Biochemist: The target is exo-alpha-sialidase from Rotaria sp. Silwood2: MLKNATRSIDVYTSETFILSDDGGWCWFEYPGALQYGSLLFVGSVASGGHDKKRHGNIELHIHDCSTHVTDHVILHEQFELDDHDGPALLIRPDDRLFIFYAKHGTEPYNYSHMSLINENTYCQFSPVQLYAPSPTTELTYANLFLLSNESNRIYNFFRGLDGSYKPLYICSDDLGTTWHNGNIYINVL

The starting minibinder is: GDEEYMEEMEKILEKLENGDSEDPEEDIEEVIGLLSIVYGTYKGTERFEEAARRLVASAKELANS

Backbone model:
Amino acid sequence: MLKNATRSIDVYTSETFILSDDGGWCWFEYPGALQYGSLLFVGSVASGGHDKKRHGNIELHIHDCSTHVTDHVILHEQFELDDHDGPALLIRPDDRLFIFYAKHGTEPYNYSHMSLINENTYCQFSPVQLYAPSPTTELTYANLFLLSNESNRIYNFFRGLDGSYKPLYICSDDLGTTWHNGNIYINVL
Amino acid sequence: GDEEYMEEMEKILEKLENGDSEDPEEDIEEVIGLLSIVYGTYKGTERFEEAARRLVASAKELANS
């Protein structure tokens, strides 16, 4: 059972990946999904349905297209019930899953997790780490790209509030250990 | 990612580079979204890497304006 993975405009349904509820599996493409081998990673902000304790969770679903098993990970409990908070996902060259997210324009922080080393189920992650790209600039979104032709430099693009809304970025030359935007390195909080 | 998304992104990048964008901040945000959509399919290709370099250049130019 295959479905068009184009995500609807319904801002409150980013967690409602119907494939996990319909007894089948499907292929889809949208910013919160990442395919890696037989695995499909889908990040979301949970609406929770009738489970109010899930409202605003940052969650990850891991679907194995070969076994049809789906695992569910809560990355952050009750973060913010806002569809702008969907996590960005990146597989590093060393096969670890890197995850970034942010609140909707109220804080200057990126929140991040990394899957544990030598853990190939992708169900276990580091404690959250916070980065402040600019300590006085509130931000929204996270968008992760790795450019192999720039020696695996990782970019995170986001919207900053600095007088007006601006597209901003930070980048890492060491696979996410340290970050900068030109001449300034970003400290882990 | 779909070939139509790559083509759309490249049109927006050209518009940014030619100074024809009516709203460069919105157009850069559109490119960021399109890159995210195509990343799984096009990552590591020269075409994707070129588009990403063009995005970074446009973002730098906007930040300095």
């Amino acid at each position: 059972m295959l479905k068009n993975a184009t995500r609807s405009i319904d801002v409150y349904t980013s967690e409602t990946f119907i494939l996990s509820d319909d007894g089948g599996w499907c292929w889809f493409e949208y910013p919160g999904a990442l395919q890696y081998g037989s695995l499909l990673f889908v990040g979301s902000v949970a609406s929770g349905g009738h489970d109010k304790k899930r409202h605003g969770n940052i969650e990850l679903h891991i679907h194995d297209c070969s076994t049809h098993v789906t695992d569910h990970v809560i990355l952050h409990e009750q973060f913010e019930l806002d569809d702008h908070d969907g996590p960005a996902l990146l597989i590093r060259p060393d096969d670890r899953l890197f995850i970034f997210y942010a609140k909707h324009g109220t804080e200057p922080y990126n929140y991040s997790h990394m899957s544990l080393i030598n853990e190939n189920t992708y169900c276990q992650f580091s404690p959250v780490q916070l980065y402040a790209p600019s300590p006085t600039t509130e931000l929204t979104y996270a968008n992760l790209f790795l450019l192999s032709n720039e020696s695996n430099r990782i970019y995170n693009f986001f919207r900053g509030l600095d007088g007006s809304y601006k597209p901003l970025y930070i980048c890492s030359d060491d696979l996410g250990t340290t970050w900068h935007n030109g001449n300034i390195y970003i400290n882990v909080l | 990612g779909d070939e139509e998304y790559m083509e759309e992104m490249e049109k927006i990048l050209e518009k940014l580079e030619n100074g024809d964008s009516e709203d460069p901040e919105e157009d850069i945000e559109e490119v960021i979204g399109l890159l995210s959509i195509v990343y799984g399919t096009y990552k590591g290709t020269e075409r994707f890497e070129e588009a990403a370099r063009r995005l970074v250049a446009s973002a730098k130019e906007l930040a300095n304006s």

Structural biologist: Every structure and effect here comes from a computational prediction of the interface, not from measurement.

Biochemist: In the binder, Glu25 on helix 2 touches target Pro167, while Glu49 on helix 3 lies against target Leu147 and hydrogen-bonds to Ser148 and Asn149. Does Glu25Pro/Glu49Phe lose or gain affinity?

Structural biologist: It loses a great deal of predicted affinity, so the starting design remains our template, the best so far. No reliable binding arrangement emerges. Proline may disturb the helix, and phenylalanine cannot make glutamate's hydrogen bonds, so either swap could be responsible.

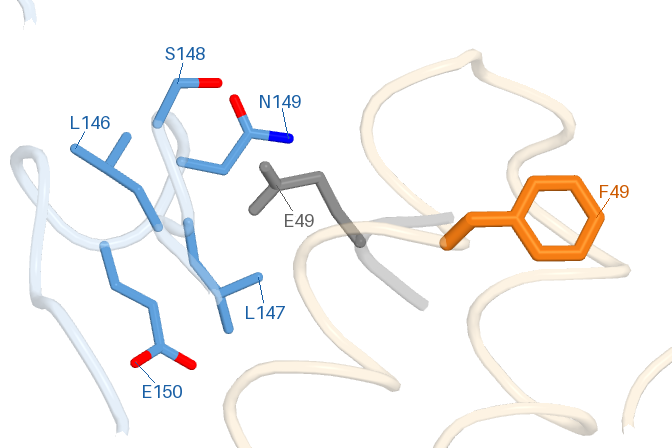
Glu49Phe is overlaid on the earlier pose near target Leu147, Ser148 and Asn149, with the old side chain gray, the new one orange and target residues blue. Here and below, any dashes link polar atoms that lie close in one sampled model; the text follows the consensus of the predictions, so the two can differ.

Biochemist: On helix 2, Ile28 touches target Pro167, Glu29 forms a salt bridge with target Arg159, and Leu35 meets target Phe145. Does Ile28Ala/Glu29Pro/Leu35Phe weaken or strengthen the grip?

Structural biologist: It sharply weakens the modelled grip, and the binder cannot be placed with confidence. A proline within the helix is a plausible cause, though the other swaps may contribute.

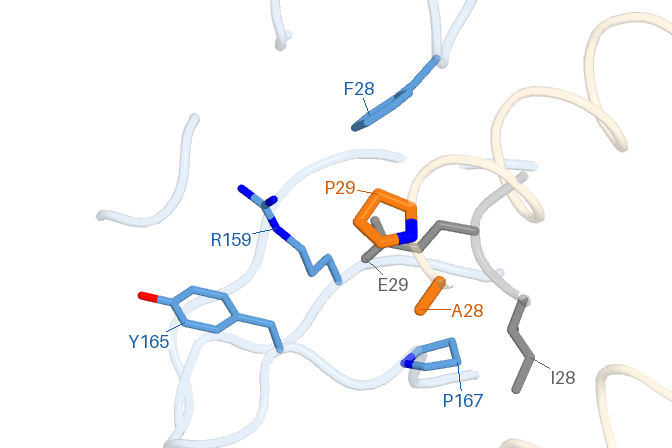
Glu29Pro and Ile28Ala are shown with target Arg159 and Pro167.

Biochemist: Leu62 on helix 3 rests against target Pro167. After Leu62Val, how well does the binder bind?

Structural biologist: Probably about as well as before, by the prediction, and the template stays. The shorter valine makes no lasting contact, suggesting that this one is dispensable.

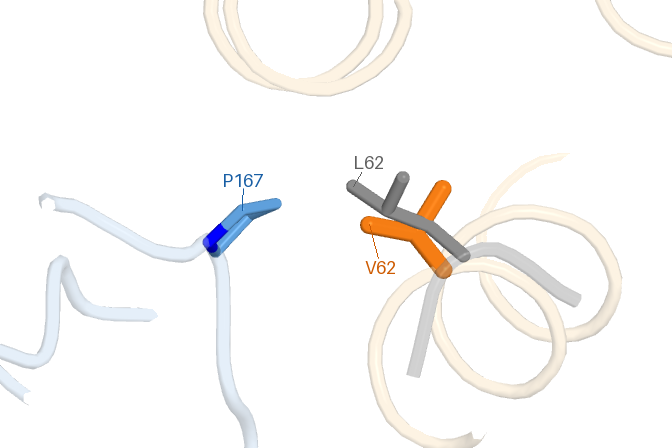
Leu62Val is shown with target Pro167.

Biochemist: Lys60 on helix 3 leans on target Tyr169. Does Lys60Asp help or hurt?

Structural biologist: It helps predicted binding, and this variant becomes the template. Aspartate stays against target Tyr169 and adds a hydrogen bond to it. A carboxylate is a good acceptor for a tyrosine hydroxyl, which likely explains the gain.

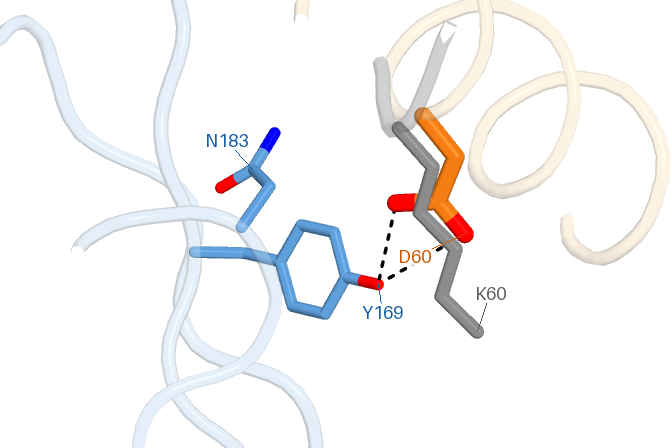
Lys60Asp appears beside target Tyr169 and Asn183.

Biochemist: Ile28Val/Leu35Lys/Asp60Leu replaces that aspartate and the helix 2 residues touching target Pro167 and Phe145. Is affinity lost or gained?

Structural biologist: Much of the computed affinity is lost. The binder shifts, Val28 leaves target Pro167, and Lys35 lies on target Phe145. Leu60 reaches target Tyr155, Phe157 and Tyr169 but lacks the hydrogen bond. That loss, or a charge on a hydrophobic patch, could be costly.

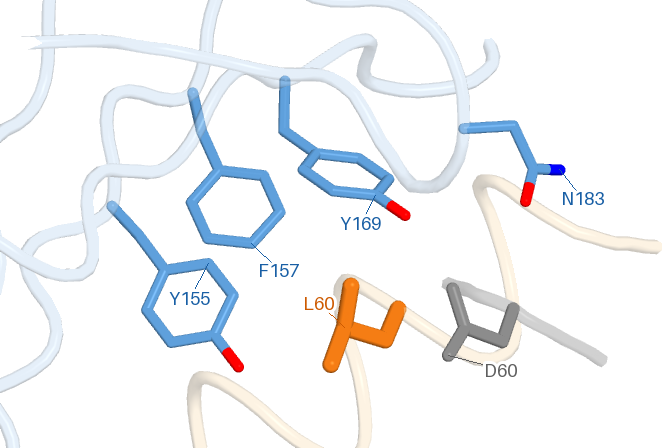
Asp60Leu appears with target Tyr155, Phe157 and Tyr169.

Biochemist: Glu29Asp/Asp60Met changes the binder's partners for target Arg159 and Tyr169. Is the grip weaker or stronger?

Structural biologist: Far weaker in the prediction. Asp29 keeps the salt bridge, but the binder moves and Met60 finds no stable partner. Losing Asp60's hydrogen bond may matter, as may the shorter reach at position 29.

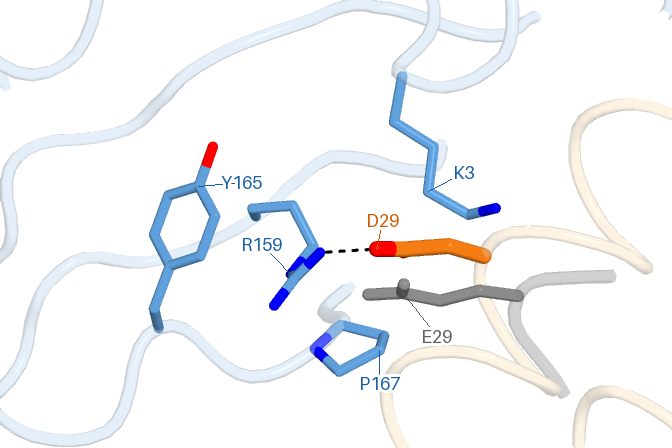
Glu29Asp is shown near target Arg159, Tyr165 and Pro167.

Biochemist: Asp2 on helix 1 has no persistent contact with the target. How well does the Asp2Arg variant bind?

Structural biologist: It is expected to bind about as well as the template and is not kept. Arginine only grazes target Phe28, probably too lightly to matter.

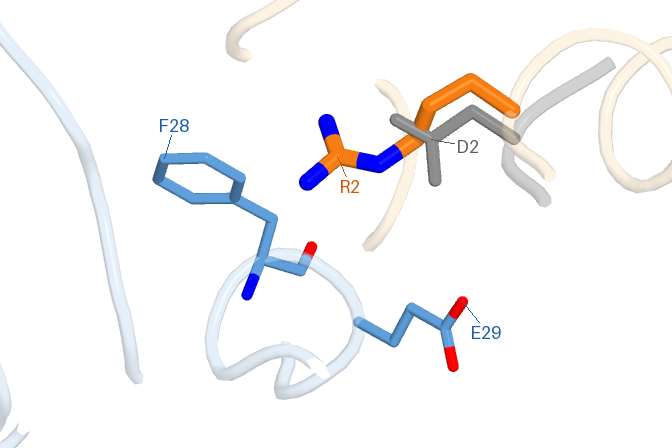
Asp2Arg is drawn with target Phe28 and Glu29.

Biochemist: In the template, Glu25 touches target Lys166 and Pro167, Glu29 pairs with target Arg159, and Ala59 on helix 3 just brushes target Phe157 and Asn183. Does Glu25Tyr/Glu29Met/Ala59Met help or hurt?

Structural biologist: It helps in the prediction, giving a new template. Tyr25 covers target Ser164, Lys166 and Pro167, Met29 lies along target Tyr141, Arg159 and Pro167, and Met59 reaches target Phe157, Pro167, Leu168 and Tyr169. Binder Glu26 takes over the salt bridge, and binder Arg53 meets target Glu150, while Leu62 loses its contact. Broader hydrophobic packing is a likely reason, but no single swap can be credited.

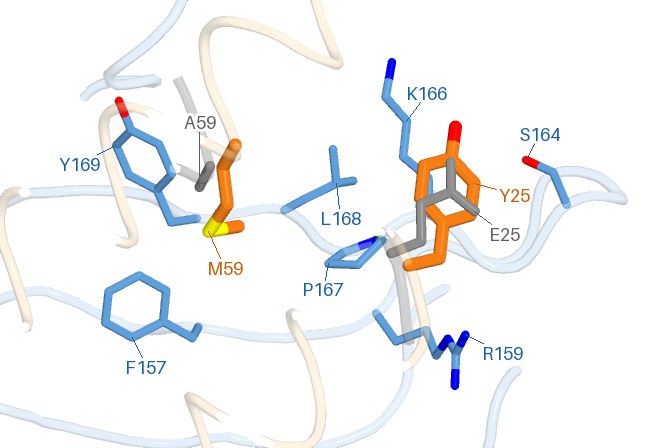
Glu25Tyr and Ala59Met appear with target Phe157, Lys166, Pro167 and Tyr169.

Biochemist: Tyr5Lys/Tyr25Asp replaces that new tyrosine and one on helix 1 that skims target Met1 and Leu2. Does affinity fall or rise?

Structural biologist: Neither, as computed, so the template stands. The binder shifts, Lys5 has no regular partner, and Asp25 touches target Pro167 and forms a salt bridge with target Lys166. The charge pair may compensate for the lost ring.

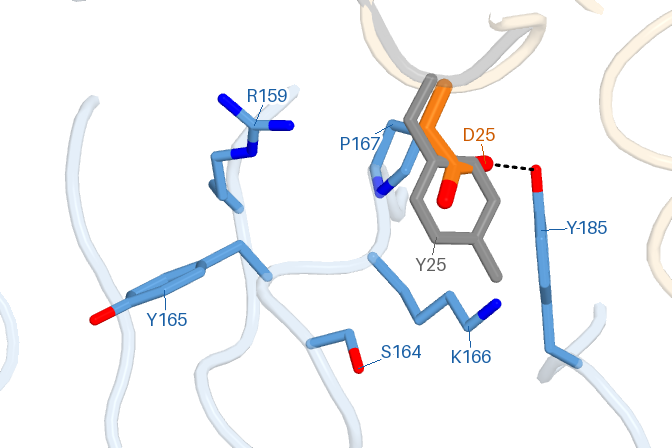
Tyr25Asp is shown beside target Ser164, Lys166 and Pro167.

Biochemist: On helix 2, Tyr25Phe/Glu26Lys alters the ring lying on target Ser164, Lys166 and Pro167 and reverses the charge facing target Arg159. Does the grip weaken or strengthen?

Structural biologist: The predicted grip is essentially unchanged, and neither swap is kept. Phenylalanine makes the same contacts, while Lys26 makes none that last. Both the hydroxyl and this salt bridge seem optional.

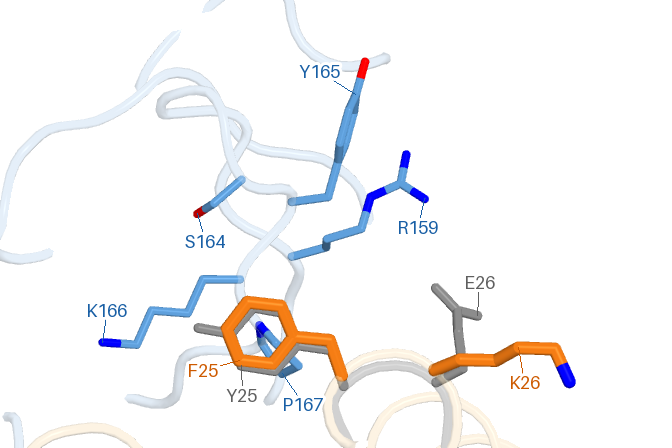
Tyr25Phe and Glu26Lys are drawn with target Arg159, Lys166 and Pro167.

Biochemist: Glu4 on helix 1 has no stable target contact, and Ala63 on helix 3 only grazes target Lys166 and Asn183. How good is binding after Glu4Met/Ala63Arg?

Structural biologist: Probably much as before, the prediction says, so the template holds. Met4 stays unengaged, and Arg63 hydrogen-bonds to the backbone of target Asn181 as the binder shifts. A bond at the rim may gain little over one with water.

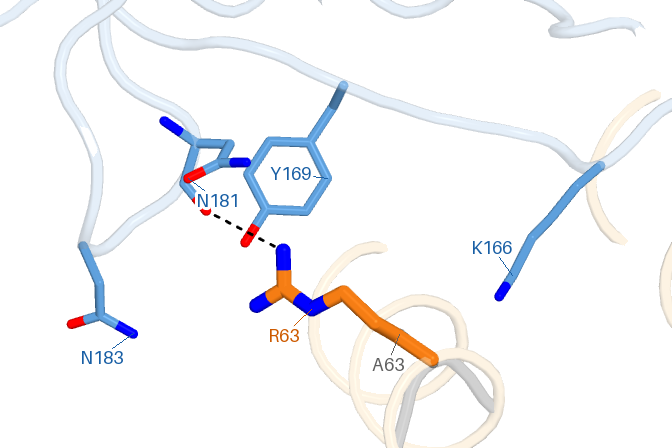
Ala63Arg appears near target Lys166, Asn181 and Asn183.

Biochemist: On helix 2, Glu26 pairs with target Arg159, and Ile32 sits against target Asn143 and Phe157. Does Glu26Gln/Ile32Val help or hurt?

Structural biologist: Neither, in the model, and the template is unchanged. Gln26 gives up the salt bridge, again suggesting it adds little. Valine, branched like isoleucine, retains both contacts.

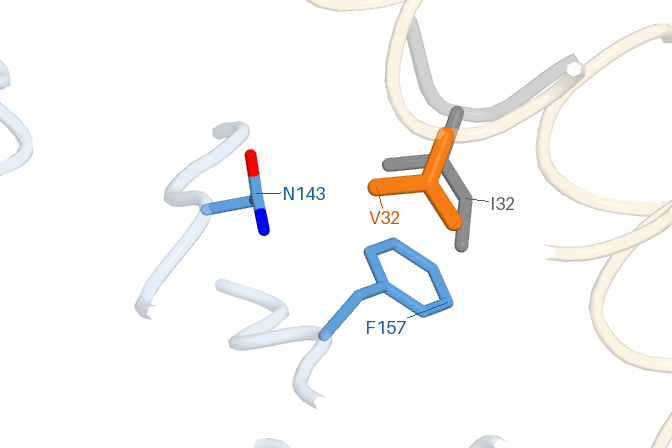
Ile32Val is shown with target Asn143 and Phe157.

Biochemist: Ile37 on helix 2 touches target Phe28. Does Ile37Gln lose or gain affinity?

Structural biologist: Neither gain nor loss is predicted, so isoleucine stays. The polar glutamine lets go of that ring, which implies the contact is peripheral.

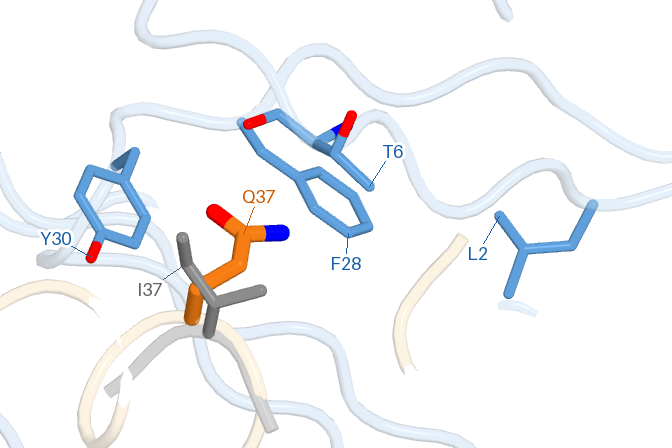
Ile37Gln is drawn near target Phe28 and Tyr30.

Biochemist: Binder Gly1 has no lasting contact, and Tyr25 covers target Ser164, Lys166 and Pro167. Tyr39 on helix 2 meets target Leu90 and Phe145 and hydrogen-bonds to the backbone of target Leu146. Does Gly1Ala/Tyr25Trp/Tyr39Ile loosen or tighten the grip?

Structural biologist: It greatly loosens the computed grip. The binder moves, Ala1 remains unengaged, Trp25 loses target Ser164, and Ile39 keeps only target Phe145. Since position 25 tolerates aspartate and phenylalanine, I suspect the loss of Tyr39's reach and hydroxyl, though tryptophan's bulk could also be responsible.

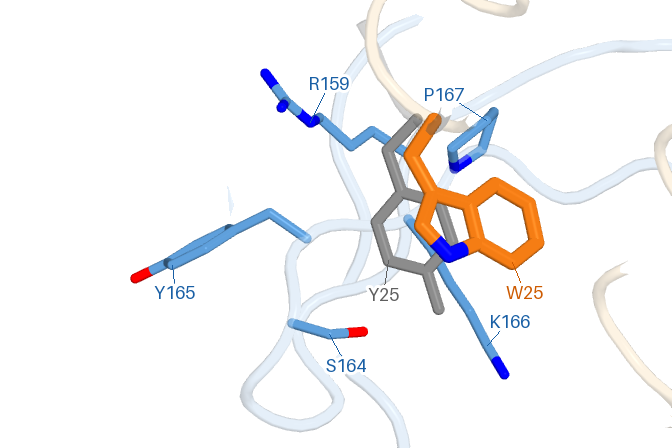
Tyr25Trp appears beside target Ser164, Lys166 and Pro167.

Biochemist: Binder Glu4 is unengaged, Ile37 touches target Phe28, and Arg53 on helix 3 forms a salt bridge with target Glu150. How well does Glu4Tyr/Ile37Val/Arg53Tyr bind?

Structural biologist: About as well as the template, by prediction, so it is set aside. Tyr4 finds no partner, Val37 skims target Phe28 and Glu29, and Tyr53 hardly reaches target Glu150. This salt bridge also looks expendable.

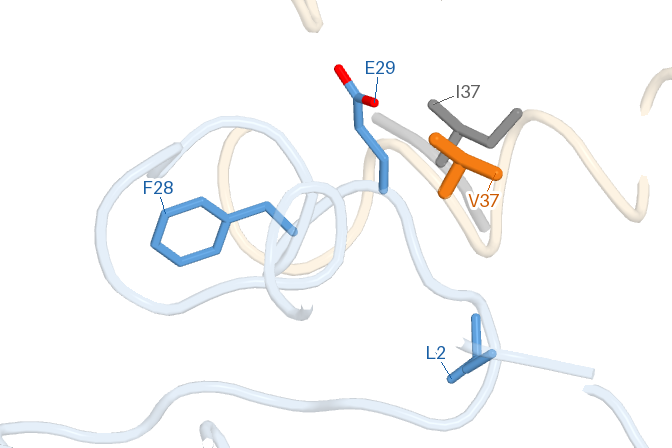
Ile37Val is shown with target Leu2, Phe28 and Glu29.

Biochemist: Val56 on helix 3 nestles against target Tyr155, Phe157 and Tyr169. Does Val56Ile help or hurt?

Structural biologist: Neither, as modelled, and valine stays. Isoleucine meets the same rings, while binder Arg53 stops packing against target Glu150. The site seems to accept extra bulk without rewarding it.

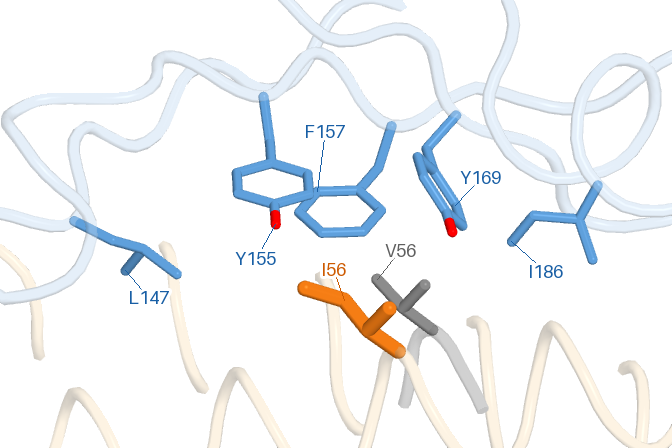
Val56Ile is drawn with target Tyr155, Phe157 and Tyr169.

Biochemist: Binder Asp2 has no regular partner, and Leu35 rests on target Phe145. Does Asp2Ala/Leu35Met lose or gain affinity?

Structural biologist: It gains predicted affinity and becomes the template. Ala2 stays unengaged, Met35 still lies on target Phe145, and binder Ala63 now touches target Ile184. Flexible methionine may fit the ring better, but the contacts do not settle the cause or separate the swaps.

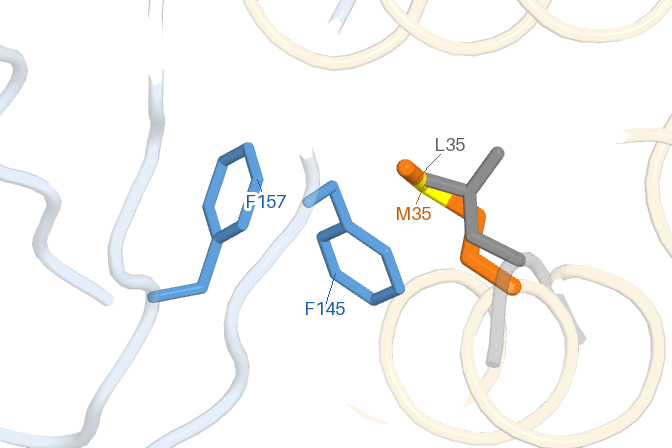
Leu35Met appears with target Phe145 and Phe157.

Biochemist: Glu30 on helix 2 makes no sustained target contact. Does Glu30Arg weaken or strengthen the grip?

Structural biologist: Neither, the modelled grip is essentially unchanged, and the swap is dropped. Arginine finds no partner either, which probably explains why the charge reversal is tolerated.

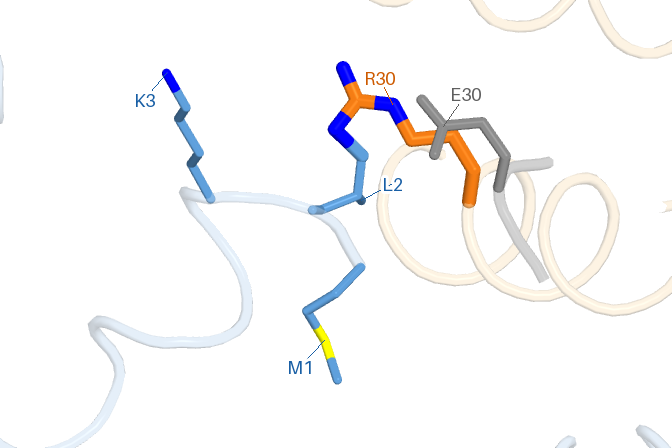
Glu30Arg is shown with target Met1, Leu2 and Lys3.

Biochemist: Which design comes out best overall?

Structural biologist: The one carrying Asp2Ala/Glu25Tyr/Glu29Met/Leu35Met/Ala59Met/Lys60Asp. It has a confidently modelled interface and is predicted to bind far better than the starting design. Its sequence is: GAEEYMEEMEKILEKLENGDSEDPYEDIMEVIGLMSIVYGTYKGTERFEEAARRLVASMDELANS

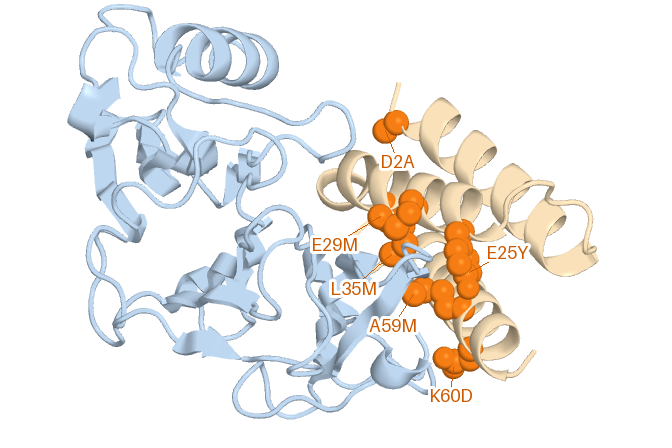
The final complex shows the target in pale blue and the binder in pale orange, with side chains that differ from the start as orange spheres.

Biochemist: What does this target want from a binder?

Structural biologist: The predictions favor hydrophobic side chains on helices 2 and 3 covering the target's strands. Binder Ile32, Leu55, Val56 and Met59 gather around target Phe157, while binder Met35, Tyr39, Phe48 and Ala52 cover the patch at target Phe145 and Leu147. Binder Tyr25, Ile28 and Met29 meet target Pro167, although position 25 also accepts phenylalanine or aspartate. Each of these methionines arrives with other swaps, so its individual value is uncertain.

They also favor well-placed hydrogen bonds, most clearly from aspartate at binder position 60 to target Tyr169. The best design retains others from binder Ser36, Tyr39 and Glu49, whereas the salt bridges from positions 26 and 53, and changes on helix 1, seem to matter little.

The things to avoid are inferred from combined swaps: proline in helix 2, a charge at position 35 against target Phe145, and hydrophobic replacements that remove the hydrogen bonds of binder Tyr39, Glu49 or Asp60.